Scientist: The target is the Activator of Hsp90 ATPase homologue 1/2-like C-terminal domain-containing protein from Demequina: MDAVDVPDPALRGEVLNEPDGPVLRFERIVPAGPAAVWEAVTSRDGTAAWSFPLEFEPRAGGSVLFDSGEMGTISGTVVAWDPGALLEYEWGGPEGRWHVRFVIEPAGDSDGSVITFEHLSPDPHHPDYAAGWHWHLDRLEQYLAGDTPAQVPQDEHFEELQRLYSGAEG

The starting binder is a nanobody, numbered sequentially along its chain: QVQLQESGGGLVQAGGSLRLSCAASGNMAFLFLMGWYRQAPGKEREFVAAIGISGSTKYADSVKGRFTISRDNAKNTVYLQMNSLKPEDTAVYYCASFFGVYWGQGTQVTVSS

In silico complex, binder last:
């Protein structure tokens, strides 16, 4: 397993100003094809390995379910479901709306993919969501590479994430 | 998996103070954004305060100026200092990991008039 000791600043997300509000966007190039990426972001086993377990009804308007243990099952709604290409869903989170989108495209002539991840109209804690998604997307890349995703970041990893995203504080 | 354990609740007179603690363990990726919700009997659970890895904070309007959230990353612990308590602050207070939506079992805070 190839551990990620320090997050790569070149992979940081950006906040874009769109007419409907801010969008937090990450772009990642991975050595897995669109079908493998789709499995990783839509299956319970995949999502549990790199993030948190989700179960989807595979259609727009279907449910997305998260089992939070002591809180029971929390549900949201699939906004878009285009296998191998587009996953979009939302649910009510502790601080508001979780509205996220994965766009998956073949990476040119390779067997890999380009993943565009977006968190749409994030709450006022944008830097903290960005750091969290940066770490989780690093885990997704480990999973797709056939590694066991790291479960606990080292202190230096936390410090670099804080540095990368704390500049938004005026 | 993340485990969250609240402590520090109790009975206090109006105008008094309490300090809640939330000790977290498990996958630290879910500790990037943490905070507190509360639920009074017969009411919906409501947001109280949040703190992120960057140090940024957010508070519900009803507690601004009275409550202060802080964190000790070396101990994976989040604190809620509650001052100038009012009877309407009476509730079960739940620690939450807002990324990944994990919650503790809650600690009772009762503010007598």
């Amino acid at each position: 397993m190839d551990a990620v000791d320090v997050p790569d600043p070149a992979l940081r997300g950006e906040v874009l100003n769109e007419p409907d509000g801010p969008v937090l966007r990450f772009e990642r190039i991975v050595p897995a094809g669109p079908a493998a990426v789709w499995e990783a972001v839509t299956s319970r086993d995949g999502t549990a390995a790199w993030s948190f377990p989700l179960e989807f009804e595979p259609r727009a308007g279907g449910s997305v379910l998260f089992d939070s243990g002591e809180m029971g099952t929390i549900s949201g709604t699939v906004v878009a479901w285009d296998p191998g290409a587009l996953l979009e869903y939302e649910w009510g989170g502790p601080e508001g709306r979780w509205h996220v989108r994965f766009v998956i495209e073949p990476a040119g002539d390779s067997d890999g993919s380009v993943i565009t991840f977006e968190h749409l109209s994030p709450d006022p804690h944008h830097p903290d969501y960005a750091a969290g998604w940066h770490w989780h997307l690093d885990r997704l890349e480990q999973y797709l590479a056939g590694d066991t995703p790291a479960q606990v970041p080292q202190d230096e990893h936390f410090e670099e994430l804080q540095r990368l995203y704390s500049g938004a504080e005026g | 998996q993340v485990q969250l354990q609240e402590s520090g609740g109790g009975l206090v007179q109006a105008g008094g103070s309490l300090r809640l603690s939330c000790a977290a363990s498990g996958n630290m990726a879910f500790l990037f954004l943490m905070g507190w919700y509360r639920q009074a009997p017969g009411k919906e659970r409501e947001f109280v305060a949040a703190i992120g890895i960057s140090g940024s904070t957010k508070y519900a309007d009803s507690v601004k100026g009275r409550f202060t959230i802080s964190r000790d990353n070396a101990k994976n612990t989040v604190y809620l200092q509650m001052n100038s308590l009012k009877p309407e602050d009476t509730a079960v207070y739940y620690c939450a990991s807002f990324f990944g939506v994990y919650w503790g079992q809650g600690t009772q805070v009762t503010v007598s008039s």

Where does it sit?

Colleague: On a site formed by the target's helical residues between P127 and Q162, strand residues such as F66 and W98, and neighbouring loops. All structures and binding effects here are computed, not measured.

Scientist: In the binder's CDR3, F99 rests against target W98, Y129, G132, W133 and H136. I'm curious whether F99→V makes it hold more firmly.

Colleague: No, much less firmly, by prediction, and no reliable pose emerges. Valine is probably too short to fill that aromatic pocket.

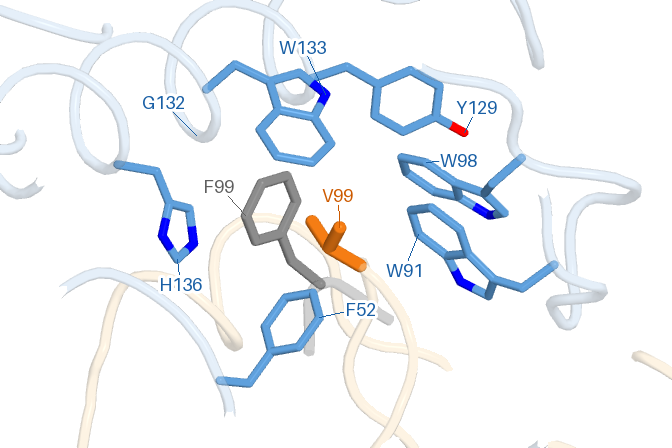
F99→V amid target W98, Y129, W133 and H136, with the old side chain gray, the new one orange and target residues blue. Here and below, any dashes link polar atoms that lie close in one sampled model; the discussion ignores those that don't recur across predictions.

Scientist: CDR2's I53 touches target F158 and Q162. True or false: the I53→Y variant binds less tightly.

Colleague: False; it is predicted to bind more tightly and becomes the best design so far. Y53 lies against Q162, and its backbone hydrogen-bonds to target D128. The broader side chain may seat the loop better.

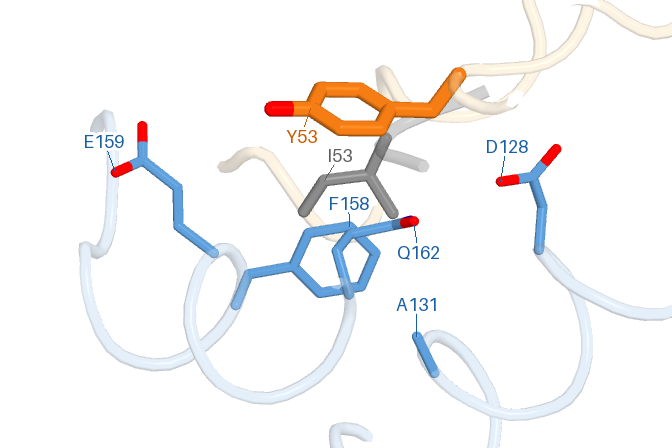
I53→Y with target D128, F158 and Q162.

Scientist: Nearby, binder G52 grazes target H125 and D128, while S54 hydrogen-bonds to D128 through backbone and side chain. True or false: G52→P with S54→I changes binding very little.

Colleague: False; modelled binding deteriorates sharply, with no dependable pose. Proline restricts the backbone and isoleucine lacks serine's hydroxyl, so either could be responsible.

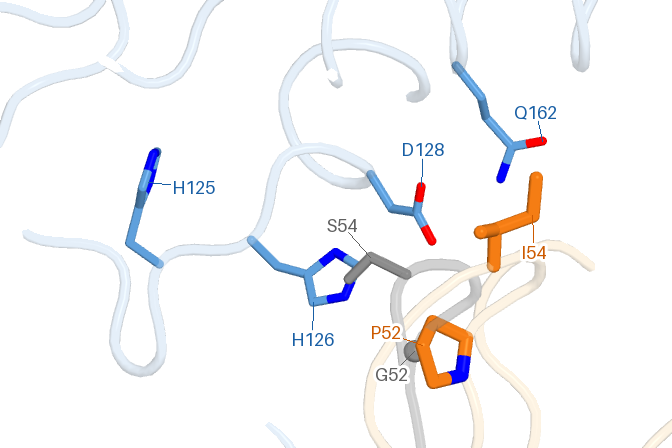
G52→P and S54→I near target H125, H126 and D128.

Scientist: CDR1's F32 leans on target D128, G132 and F158. How does F32→G affect the bound state?

Colleague: It is greatly destabilised in the prediction, leaving no convincing pose. Target G132 has no side chain, so it offers a surface for a ring to cover, and the mutation presumably leaves a gap there.

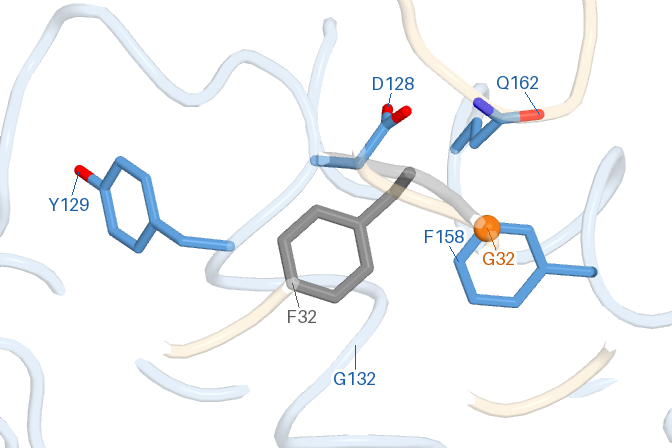
F32→G beside target D128, G132 and F158.

Scientist: Binder F30 contacts target F52 and H136. What affinity change is expected for F30→K?

Colleague: A large predicted decrease. The pose shifts, and K30 forms a salt bridge with target D155. That apparently cannot replace the aromatic packing.

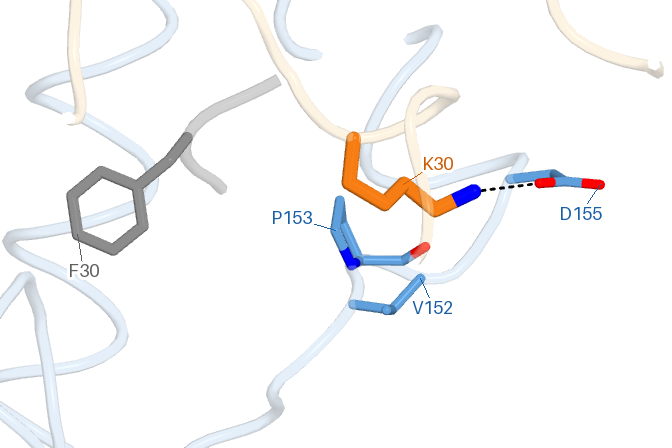
F30→K with target V152, P153 and D155.

Scientist: Binder N27 brushes target W135, V152 and P153, and I51 just reaches H125. Is N27→L with I51→H going to bind worse?

Colleague: Yes, far worse by prediction, with no trustworthy pose. Such light contacts don't explain it, and the pairing hides which mutation matters.

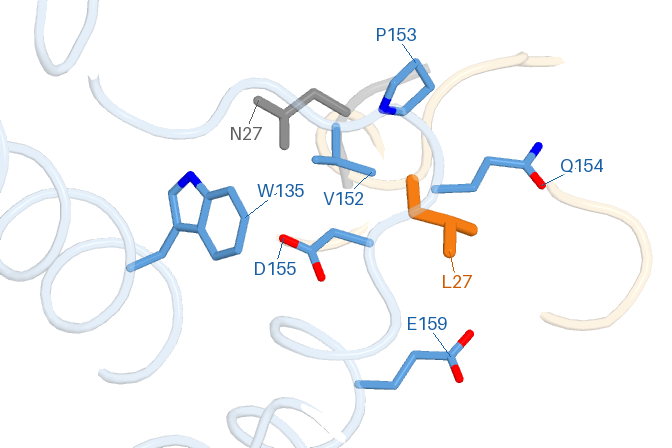
N27→L near target W135, V152 and P153.

Scientist: Take I51 again, along with CDR3's G100, which skims target F66, S68, I74 and E95. Does I51→V with G100→E give a firmer hold?

Colleague: Yes, a firmer one is predicted, so both join Y53 in the best design so far. The pose shifts: V51 has no lasting target contact, E100 lies against target W98, and binder A29 gains a backbone hydrogen bond to target H136. Glutamate may fill space that glycine leaves empty, though neither mutation can be credited alone.

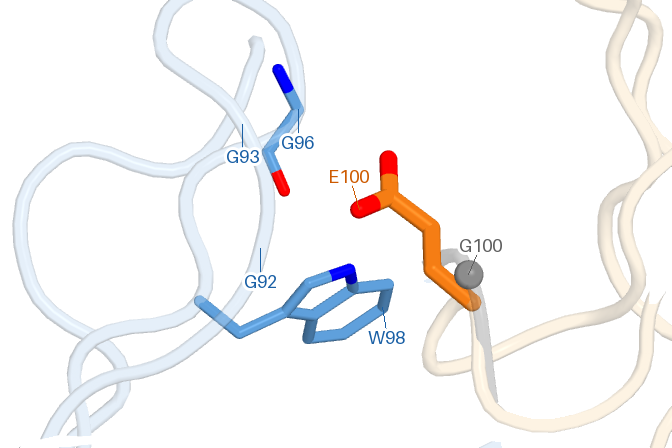
G100→E with target G92, G93, G96 and W98.

Scientist: Binder K58 now forms salt bridges with target E95 and D123 and touches H126, while F30 still meets F52 and H136. True or false: F30→L with K58→H binds less tightly.

Colleague: True, it is predicted to bind less tightly. L30 keeps only F52, H58 rests on target P127 without the salt bridges, and binder residues 53 and 54 lose their backbone bonds to D128. Less packing, less charge or both could account for it.

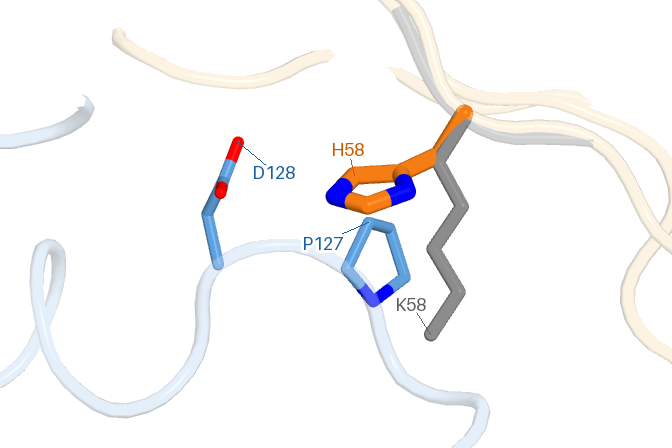
K58→H beside target P127 and D128.

Scientist: Binder S54 has two hydrogen bonds to target D128. True or false: S54→L alone makes little difference.

Colleague: False; predicted binding falls steeply. L54 touches target Q162, but both bonds are gone. The carboxylate seems to need a small polar partner, which also fits the variant containing S54→I.

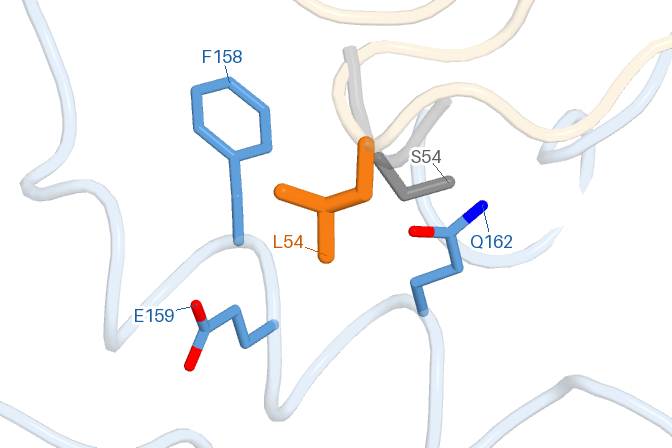
S54→L near target F158, E159 and Q162.

Scientist: Binder M28 sits on target P153 and F158. Y53 meets F158 and Q162, with its backbone bonded to D128. What do M28→S and Y53→P together do to the bound state?

Colleague: They strongly destabilise the modelled complex, and no pose is credible. Serine offers little hydrophobic surface, and proline has neither an aromatic ring nor a backbone NH. Both may contribute.

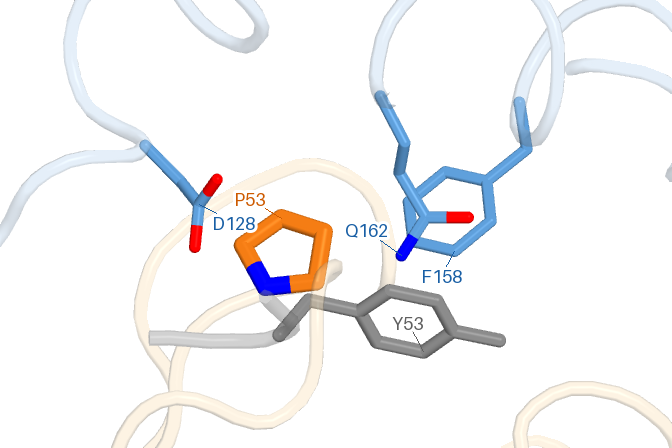
Y53→P with target D128, F158 and Q162.

Scientist: Binder N27 now only brushes target Q151. What is the expected affinity change for N27→M?

Colleague: A large decrease is predicted, without a reliable pose. The contact is too faint to explain this. Both variants with a hydrophobic residue here fare badly, so asparagine may help shape CDR1.

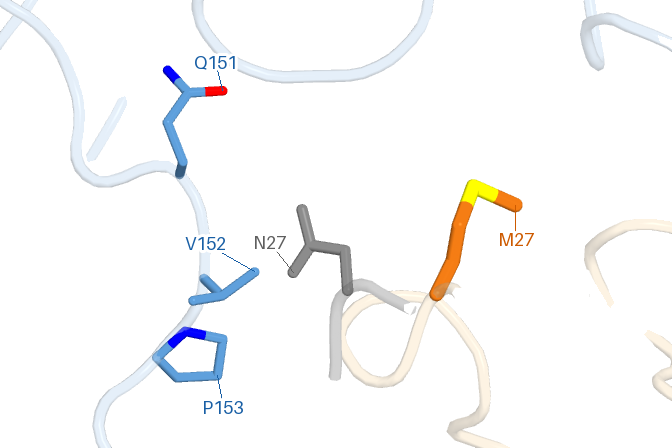
N27→M beside target Q151, V152 and P153.

Scientist: Back to Y53, against target F158 and Q162. Is Y53→R going to bind worse?

Colleague: Yes, much worse, as computed. R53 keeps F158 and the backbone bond to D128, but loses Q162, and binder S54 loses its side-chain bond to D128. A flexible, charged chain probably supports the loop less well than a ring.

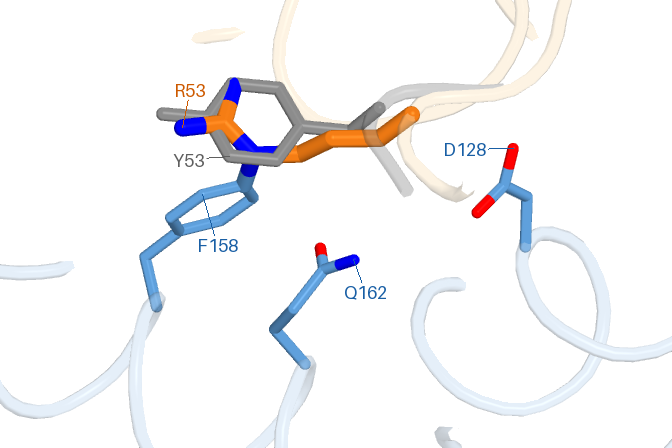
Y53→R with target D128, F158 and Q162.

Scientist: Suppose Y53→R comes with E100→G, removing the binder side chain that rests on target W98. Is the hold firmer than in the best design so far?

Colleague: No, it is predicted to be far weaker, with no dependable pose. R53 alone still yields a pose, which hints that E100 helps anchor the binder.

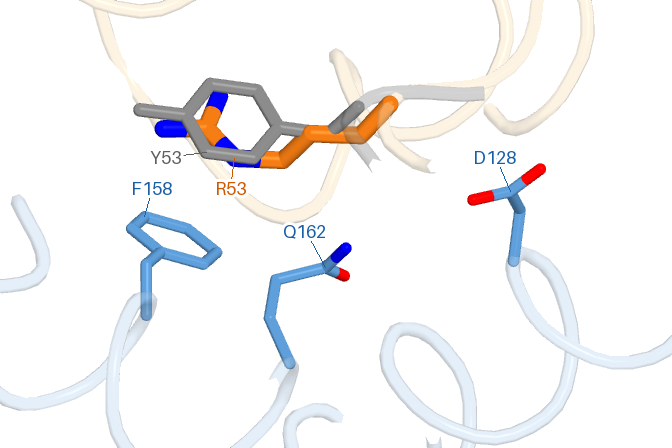
Y53→R, from the paired variant, near target D128, F158 and Q162.

Scientist: Binder S56 hydrogen-bonds to the backbone of target H125, and Y53 still meets D128, F158 and Q162. True or false: Y53→F with S56→I binds less tightly.

Colleague: False; predicted binding is tighter, making this the best design so far. F53 preserves tyrosine's contacts, so the hydroxyl looks dispensable. I56 trades the hydrogen bond for packing against target H126 and P127. That could explain the gain, but the two mutations aren't separated.

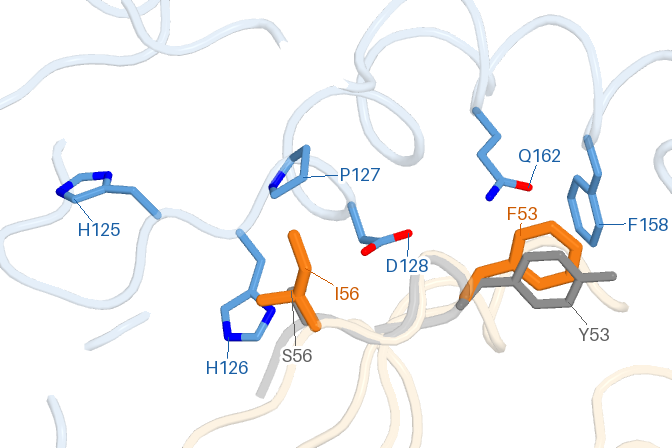
Y53→F and S56→I with target H126, P127, D128, F158 and Q162.

Scientist: Binder G52 grazes target H126 and D128, and K58 pairs with D123. True or false: G52→D with K58→L barely changes binding.

Colleague: False; computed binding deteriorates greatly, and the binder adopts a different pose. D52 has no steady contact, and L58 lands on target I74. Placing an acid near D128 may be unfavourable, as may losing the salt bridge.

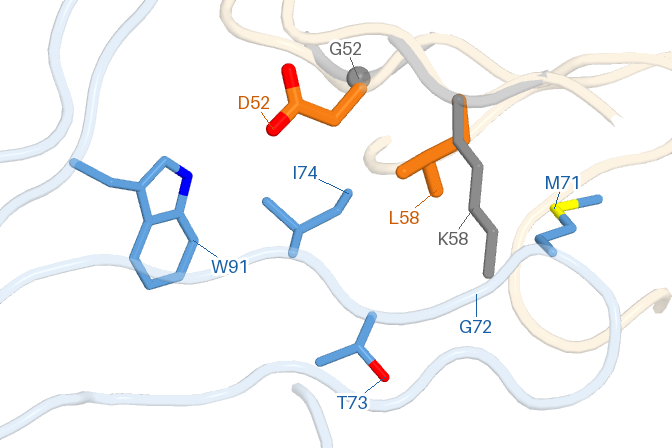
G52→D and K58→L with target M71, T73, I74 and W91.

Scientist: Which design is best overall?

Colleague: The one carrying I51→V, I53→F, S56→I and G100→E: QVQLQESGGGLVQAGGSLRLSCAASGNMAFLFLMGWYRQAPGKEREFVAAVGFSGITKYADSVKGRFTISRDNAKNTVYLQMNSLKPEDTAVYYCASFFEVYWGQGTQVTVSS

It is predicted to bind far better than the start, with moderate confidence in the interface.

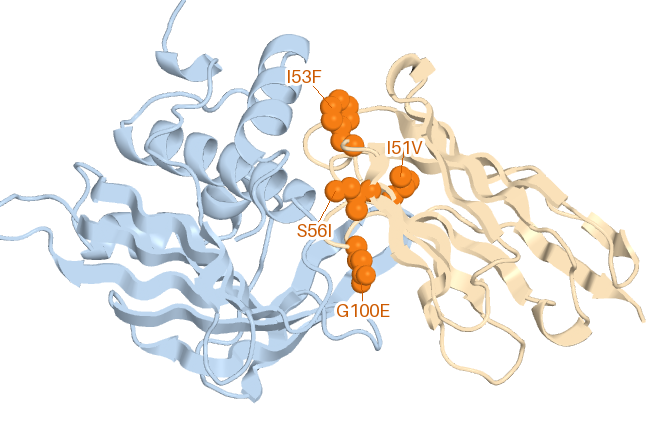
The whole final complex, with the target pale blue, the binder pale orange and side chains differing from the start as orange spheres.

Scientist: So what does this target want from a binder?

Colleague: The predictions favour aromatic rings at four binder positions: F99 among target W98, W133 and H136, F30 against F52 and H136, F32 over G132 and F158, and F53 or Y53 against F158 and Q162. They also favour S54 bonded to target D128, and keeping N27.

Evidence from paired mutations supports binder V51, a hydrophobic I56 over target H126 and P127, K58 opposite D123, and E100, which in the final model touches W98 and forms a salt bridge with R97. It also suggests retaining M28 and G52.

The predictions argue against shrinking F99 or F32, putting a positive charge at 30 or 53, and placing hydrophobic side chains at 27 or 54. Proline at 52 or 53 looks risky too, though it only appears alongside another mutation.